# Mutating a nanobody against an Enterococcus DUF2922 protein

The target is a DUF2922 family protein from Enterococcus. The site spans strand, helix and loop residues, mostly aromatics and leucines, with a few basic side chains.

Target sequence: MTKLVAIFKTSEGKSHSWSYANPDTTKQPSEVKGLLERFAGLKLFKKDNVVLFDTVESAEYVETIETPIF

Starting nanobody (VHH) sequence: QLQLVESGGGLVQAGGSMRLSCAASGTIDDYVVGWHRQAPGKQRELVAKIFLDIPLYDDSVKGRFTISRDNTKNTVYLQMNSLKVEDTAVYYCAARSVLDEYTRYWGQGTQVTVSS

The predicted pose of the binder on its target:
């Protein structure tokens, strides 16, 4: 199972982690970075005048492999 | 060209529930997809939008409506509960490209009628 995990900052400078299950893994890392940066640039998601996804600090794919022994 | 097809609209009694579907002709991972509604004589207004799994709701529908998506079907859903007569409108699916701010697509609309 693969998740896309990103760290965003709010417009108040607070960091928060976001994860997304089963992302499209056929994109190159630079394409994923570009998508998340452009999403943050749109400033479309606000709560109480705080932009929730103001900048993206990092992103990674996290793959979990569970091999049963029993 | 992304095509959007709405379905699921119809007549429902106040207090009832209904689910709208918006089927996209391709991946929607690069889009903010949302539902807008337009009642007769009123301006079209945002109801809810979603990017990947991040939703945002208009205050008038919070707690009653849930937007979600099924990545395997390129489909966005609007679950509408506790429906009110004031929710009566044509509901439109829209997709706005994250990568190209000038690219936006609209569906044909589906009528939702809530009877008292």
């Amino acid at each position: 199972m693969t998740k896309l995990v990103a760290i965003f900052k709010t417009s108040e400078g607070k960091s928060h982690s976001w994860s997304y299950a089963n992302p499209d893994t056929t994109k190159q890392p630079s394409e994923v970075k570009g998508l998340l940066e452009r999403f943050a640039g749109l400033k479309l998601f606000k709560k109480d005048n705080v932009v929730l996804f103001d900048t993206v600090e990092s992103a990674e794919y996290v793959e979990t492999i569970e091999t049963p022994i029993f | 060209q992304l095509q959007l097809v709405e379905s699921g609209g119809g007549l429902v009694q106040a207090g009832g529930s209904m689910r709208l579907s918006c089927a996209a002709s391709g991946t929607i991972d690069d889009y903010v997809v949302g539902w807008h509604r337009q009642a007769p004589g009123k301006q079209r207004e945002l109801v809810a939008k979603i990017f990947l799994d991040i939703p945002l709701y208009d205050d008038s529908v919070k707690g009653r409506f849930t937007i979600s998506r099924d990545n395997t079907k390129n489909t966005v859903y609007l679950q509408m509960n506790s429906l009110k007569v004031e929710d009566t409108a044509v509901y439109y699916c829209a997709a706005r490209s994250v990568l190209d701010e000038y690219t936006r697509y609209w569906g044909q609309g589906t009528q939702v009628t809530v009877s008292s």

Residues are numbered sequentially along each chain, without an antibody scheme. All structures and binding effects here are computed, and none is measured.

At the start, the binder's CDR2 lies against target Trp18, Tyr20, Phe39 and Phe45, while its CDR3 meets the target helix around Leu35 and Arg38. Each step mutates the parent, the best design so far, and is compared with it.

## 1. L52D and D53N

What happens when L52D and D53N move a negative charge one place along CDR2?

The variant ranks higher and becomes the parent. Binder Leu52 packs against target Trp18 and Tyr20, whereas Asp52 keeps only Trp18. Binder Asp53 hydrogen-bonds to that tryptophan and touches the tyrosine, but Asn53 has no lasting contact. The pose shifts, bringing CDR1 Asp29 onto target Tyr20 and Asp30 onto both rings. This new seating may explain the gain, though the step does not separate the two mutations.

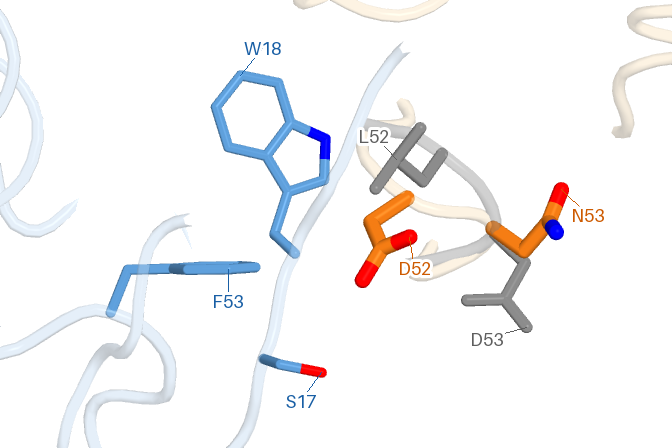
L52D and D53N near target Trp18 and Phe53, with the old binder laid onto the new pose (old side chains gray, new ones orange, target residues blue). Throughout, dashed lines are the polar contacts of just the one model drawn; a bond that most other predictions lack is treated as absent in the text.

## 2. F51R

How does F51R, an arginine in place of a CDR2 aromatic ring, fare?

By the model, it is far less likely to bind. Binder Phe51 sits among target Trp18, Phe39, Phe45 and Phe53, and with Arg51 the nanobody cannot be placed reliably. This aromatic cluster probably offers little to compensate for burying a charge.

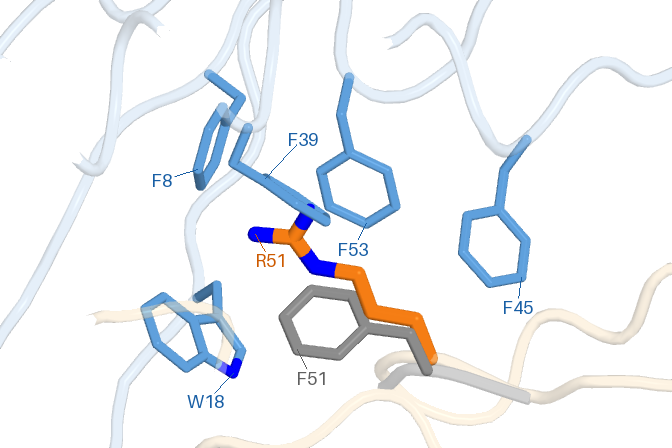
F51R laid onto the parent's pose, among target Trp18, Phe39, Phe45 and Phe53.

## 3. I54L and L99S

What follows from I54L in CDR2 together with L99S in CDR3?

The pair is far inferior by the score, and the pose is different. Binder Ile54 rests on target Leu52 and Phe53, while Leu54 meets target Trp18, Tyr20, Leu35 and Phe39. Binder Leu99 packs against target Tyr20, Leu35 and Leu36, but the small, polar Ser99 holds no steady contact. Lost nonpolar packing is a plausible cause, although either mutation could contribute.

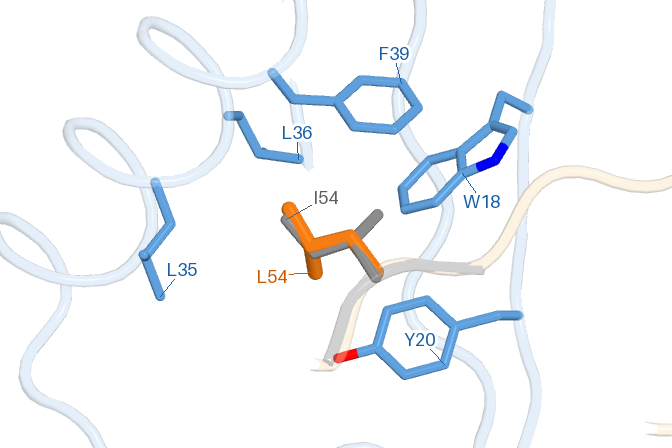
I54L near target Trp18, Tyr20, Leu35 and Phe39, with the old binder laid onto the new pose.

## 4. L56E

What does L56E, an added charge in CDR2, do?

This variant is predicted to bind more tightly, so the parent now carries L52D, D53N and L56E. Binder Glu56 lies against target Phe45 just as Leu56 does, leaving the gain unexplained by contacts. Attraction to nearby target Lys46 is conceivable, but no salt bridge appears.

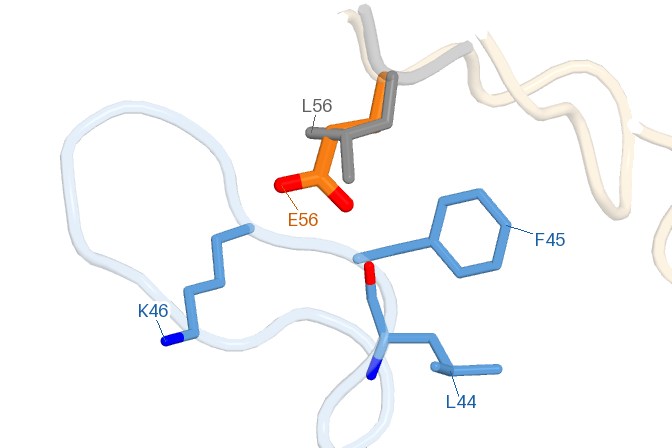
L56E beside target Leu44, Phe45 and Lys46.

## 5. P55T and L99P

What if P55T takes a proline from CDR2 while L99P puts one into CDR3?

The design ranks far lower. In the parent, binder Pro55 only grazes target Phe45, whereas binder Leu99 is seated on target Tyr20, Leu35 and Leu36. The variant has no dependable pose. Losing the leucine is the likelier cause, but this pair alone cannot show it.

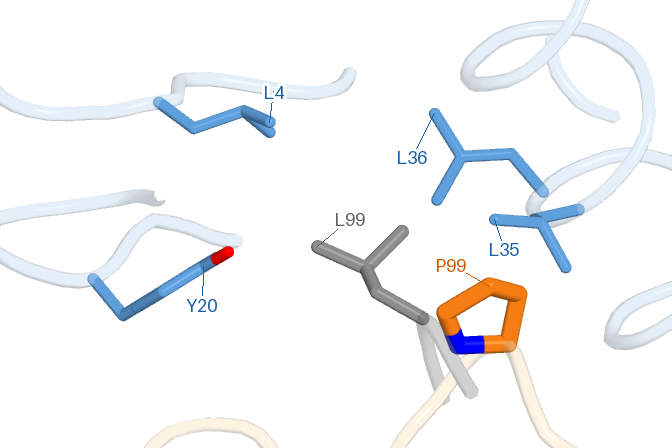
L99P laid onto the parent's pose, near target Tyr20, Leu35 and Leu36.

## 6. D52L and L99P

How does L99P do alongside D52L, which returns the original CDR2 leucine?

Predicted binding is much weaker. In a different pose, binder Leu52 covers target Trp18, Tyr20, Leu35 and Phe39, where Asp52 meets only the tryptophan. Binder Pro99 loses the leucine's packing and merely brushes target Arg38. The wider CDR2 contact apparently cannot compensate.

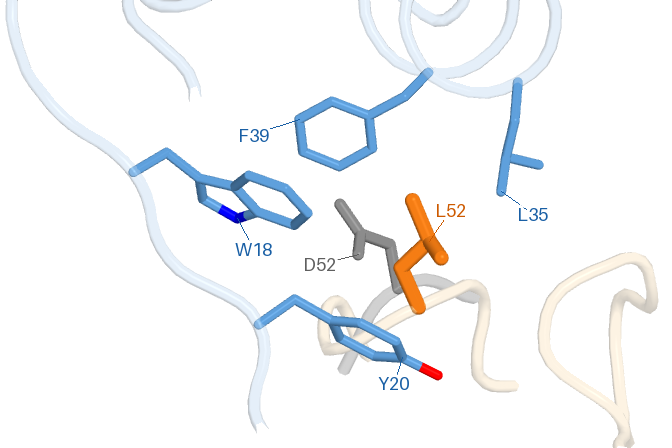
D52L near target Trp18, Tyr20, Leu35 and Phe39, with the old binder laid onto the new pose.

## 7. L99P

What does L99P do by itself?

It leaves the nanobody far less likely to bind, by the model. With binder Leu99 gone from target Tyr20, Leu35 and Leu36, no trustworthy pose emerges. Proline has less reach and restricts the backbone, and either could matter. This mutation alone could account for the large losses in steps 5 and 6.

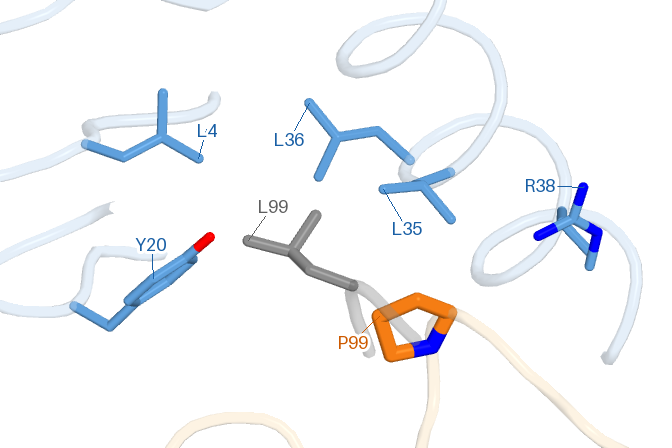
L99P with target Tyr20, Leu35, Leu36 and Arg38.

## 8. D52E and R96K

What comes of two charge-preserving mutations, D52E in CDR2 and R96K in CDR3?

Together they rank far lower. Binder Glu52 stays on target Trp18 and adds a hydrogen bond to target His16, while binder Lys96 loses the arginine's faint touch on target Leu42 and Leu44. Binder Lys49 also loses its hydrogen bond to the target Leu44 backbone, and binder Leu99 trades target Leu35 for Trp18. These losses may outweigh the gains, which include a bond from binder Glu56 to the target Phe45 backbone. Neither mutation can be singled out.

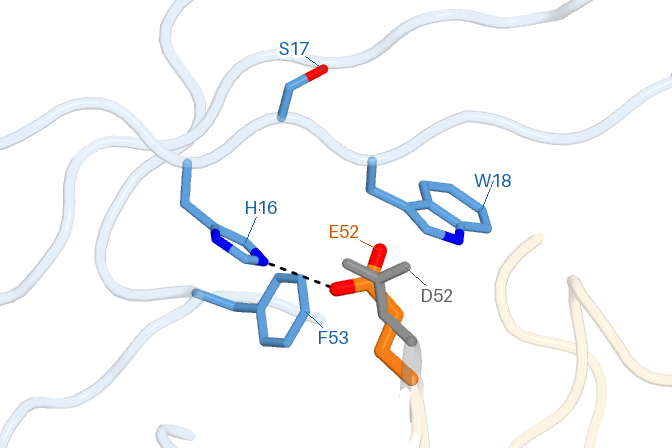
D52E beside target His16, Ser17, Trp18 and Phe53.

## 9. D52L

Where does D52L stand on its own?

It is inferior by the score. Binder Leu52 adds target Tyr20 to the aspartate's Trp18 contact, and binder Val32, Phe51 and Asn53 gain contacts as the pose shifts. However, binder Asp29 loses its backbone hydrogen bond to target Trp18, and binder Asp30 leaves both rings. Asp52 may therefore matter for how it lets CDR1 settle.

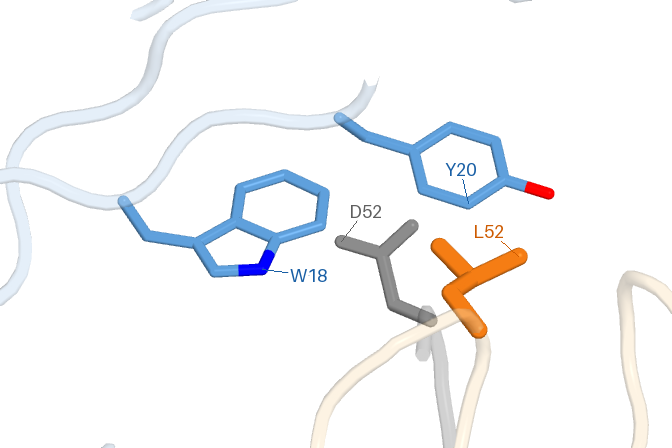
D52L at target Trp18 and Tyr20, with the old binder laid onto the new pose.

## 10. T103I

Does T103I, a more hydrophobic residue in CDR3, make a difference?

The variant is predicted to bind more weakly. Neither threonine nor isoleucine here holds a steady target contact, yet binder Leu99 loses its packing on target Leu35. An indirect effect on the loop's shape is plausible.

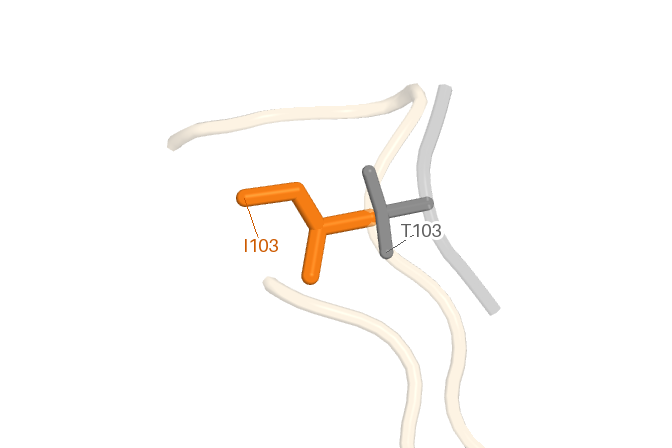
T103I, with no target residue close enough to be drawn.

## 11. D52L and P55T

What results from combining D52L and P55T in CDR2?

The design ranks about level with the parent, which is kept. Binder Leu52 meets target Trp18 and Tyr20, with the same CDR1 losses as in step 9. Binder Thr55, like the proline, hardly reaches target Phe45. P55T seems to offset the cost of D52L, but the contacts do not show how.

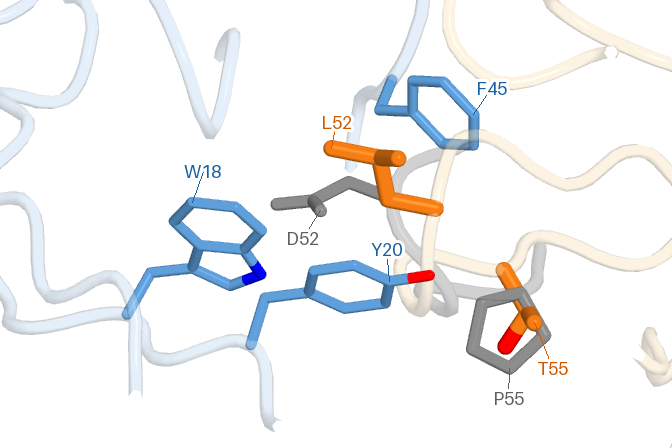
D52L and P55T near target Trp18, Tyr20 and Phe45, with the old binder laid onto the new pose.

## 12. E101P

How does the design respond to E101P in CDR3?

Binding becomes less likely, by the model. Binder Glu101 both packs against target Arg38 and forms a salt bridge with it, while Pro101 keeps only the packing. Binder Tyr102 gains contact with that arginine, and binder Asp29 loses its backbone bond to target Trp18. The missing charge pair probably contributes to the drop.

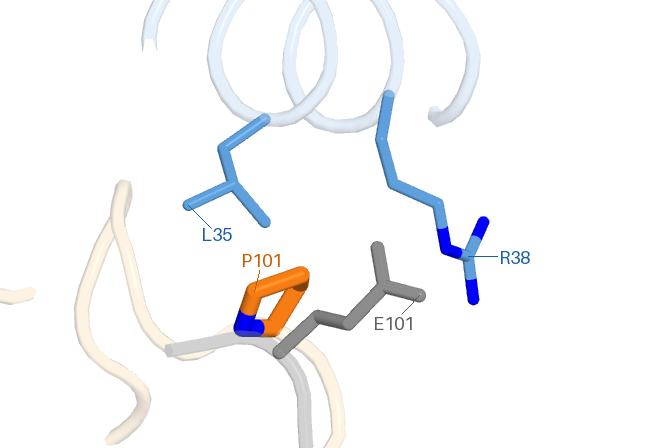
E101P beside target Leu35 and Arg38.

## 13. L99N

What about L99N, which puts a polar side chain of similar size into CDR3?

By the score it is far inferior. Binder Leu99 fits against target Tyr20, Leu35 and Leu36, but the Asn99 variant finds no convincing pose. Along with the serine and proline variants, this suggests that the patch needs a sizeable nonpolar side chain.

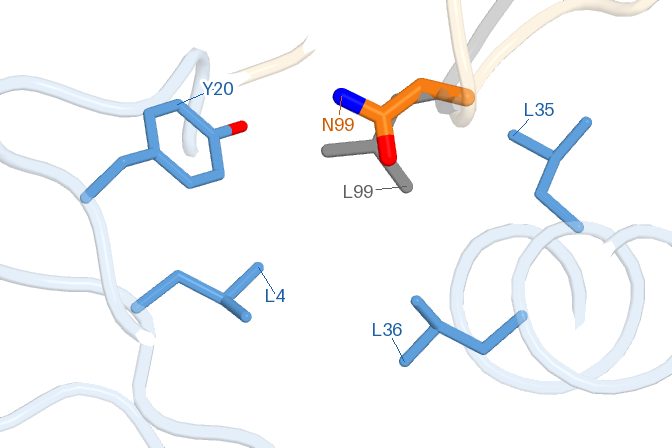
L99N laid onto the parent's pose, near target Tyr20, Leu35 and Leu36.

## 14. D52L and Y102R

What happens when D52L is paired with Y102R in CDR3?

The pair ranks lower. Neither Tyr102 nor Arg102 of the binder steadily touches the target. Binder Leu52 again spreads from target Trp18 to Tyr20 as CDR1 loses contacts there, and binder Asn53 hydrogen-bonds to target Trp18 and the Ser19 backbone. The outcome resembles D52L alone, so Y102R shows no clear effect.

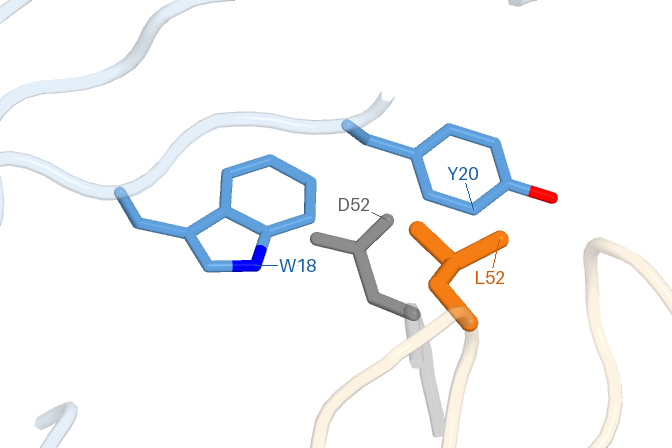
D52L beside target Trp18 and Tyr20, with the old binder overlaid on the new pose.

## 15. D30G

What does D30G, which removes a CDR1 side chain, change?

Weaker binding is predicted. Binder Asp30 lies against target Trp18 and Tyr20, which Gly30 scarcely reaches, and the backbone bond from binder Asp29 disappears. Binder Leu99 and Glu101 pick up target Leu4 and Leu35, respectively, but lost packing or a looser CDR1 seems to count for more.

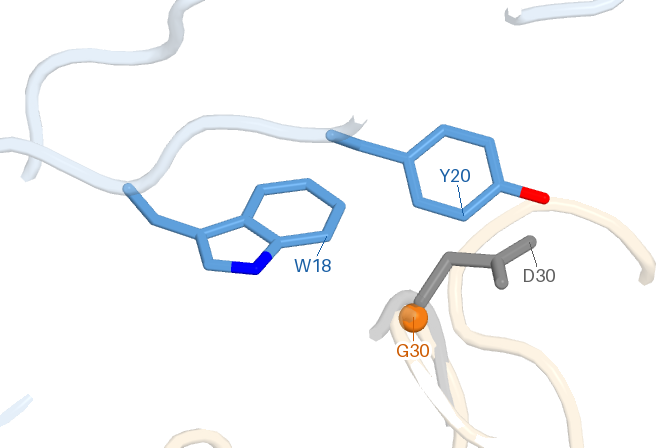
D30G beside target Trp18 and Tyr20.

## 16. L99P and T103I

How do L99P and T103I behave together in CDR3?

They rank far below the parent. Binder Leu99 contacts target Tyr20, Leu35 and Leu36, binder Thr103 has no steady partner, and the double variant cannot be placed with confidence. L99P alone does much the same, so it probably dominates.

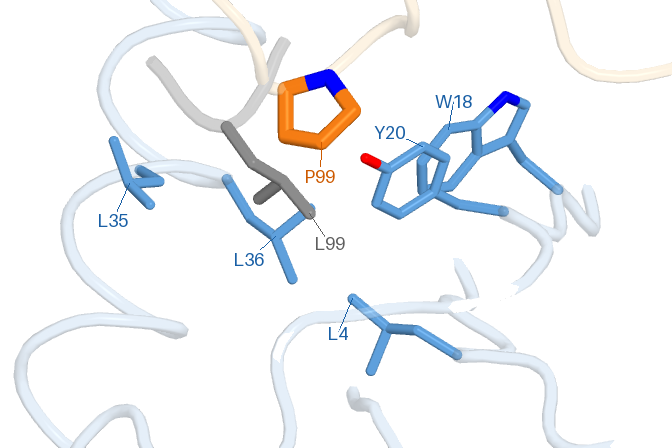
L99P with target Trp18, Tyr20, Leu35 and Leu36.

## 17. D52L and E101P

What does D52L give when combined with E101P?

The result is inferior by the score, as with each mutation alone. Binder Leu52 takes both target Trp18 and Tyr20 while CDR1 gives up contacts there. Binder Pro101 rests on target Leu42, replacing the glutamate's salt bridge to target Arg38. Both losses may contribute.

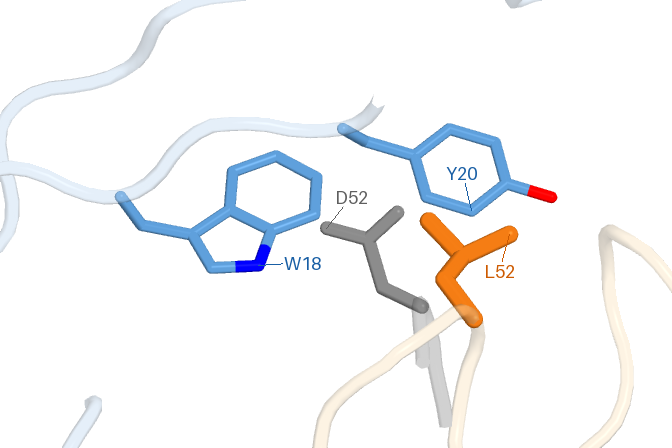
D52L near target Trp18 and Tyr20, with the old binder superposed on the new pose.

## 18. D52L and T103I

Where does D52L land when joined by T103I?

The model rates this variant less likely to bind. Binder Ile103, like the threonine, makes no lasting contact. Binder Leu52 adds target Tyr20, and the pose shifts with the same losses at binder Asp29 and Asp30 as in step 9, which may again explain the drop.

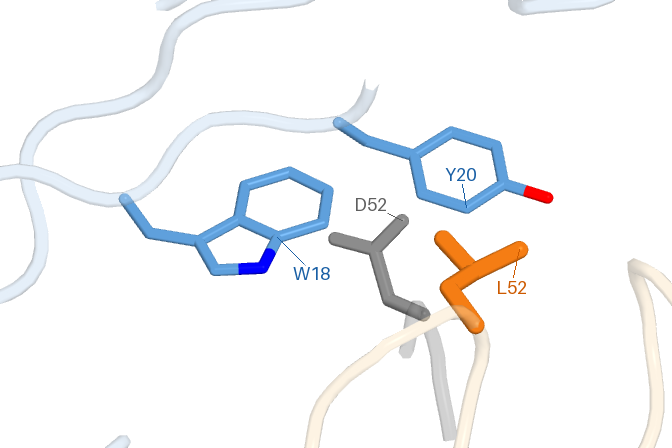
D52L with target Trp18 and Tyr20, the old binder laid onto the new pose.

## 19. D52H

What does D52H, a ring in place of the CDR2 aspartate, do?

It is predicted to bind far more weakly. Binder His52 packs against target Trp18 just as Asp52 does, so the contacts do not explain the fall. Taken with the leucine and glutamate variants, it hints that both small size and negative charge suit this position.

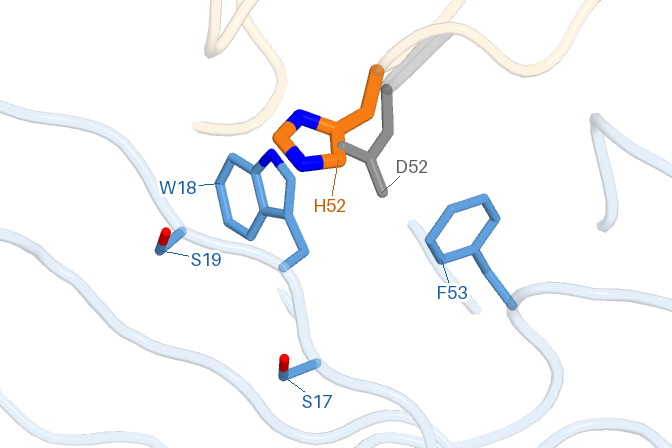
D52H beside target Ser17, Trp18, Ser19 and Phe53.

## The best design and what the target wants

The best design is the parent from step 4, carrying L52D, D53N and L56E. It ranks far higher than the start, and its interface is predicted with confidence.

Final sequence: QLQLVESGGGLVQAGGSMRLSCAASGTIDDYVVGWHRQAPGKQRELVAKIFDNIPEYDDSVKGRFTISRDNTKNTVYLQMNSLKVEDTAVYYCAARSVLDEYTRYWGQGTQVTVSS

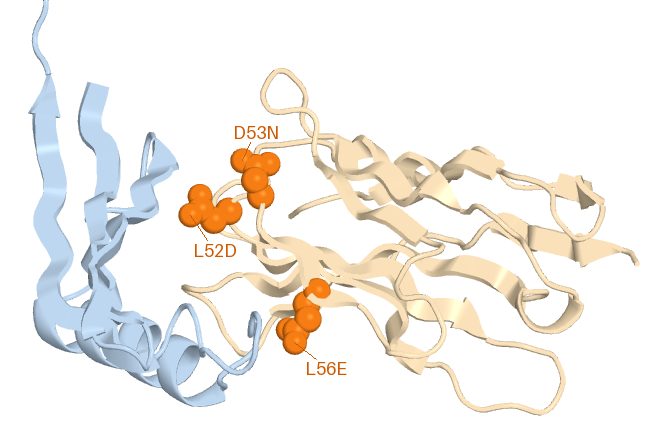
The whole final complex, with the target pale blue, the binder pale orange and the side chains that differ from the start as orange spheres.

The predictions favor two nonpolar anchors on the binder: an aromatic Phe51 among target Trp18, Phe39, Phe45 and Phe53, and an aliphatic Leu99 against target Tyr20, Leu35 and Leu36. Binder Val32, Ile54 and Val98 add packing, and binder Lys49 bonds to the target Leu44 backbone, though none of these four is mutated alone.

Around this core they favor acidic binder residues: Asp30 on target Trp18 and Tyr20, a short Asp52 on target Trp18, Glu56 on target Phe45, and Glu101 paired with target Arg38.

In the binder, the predictions argue most strongly against arginine at 51, proline or a polar residue at 99, and histidine at 52. Glycine at 30, proline at 101, isoleucine at 103 and, unless P55T accompanies it, leucine at 52 carry smaller predicted costs. Extra contact at one position does not generally pay when it comes with lost contacts in another loop.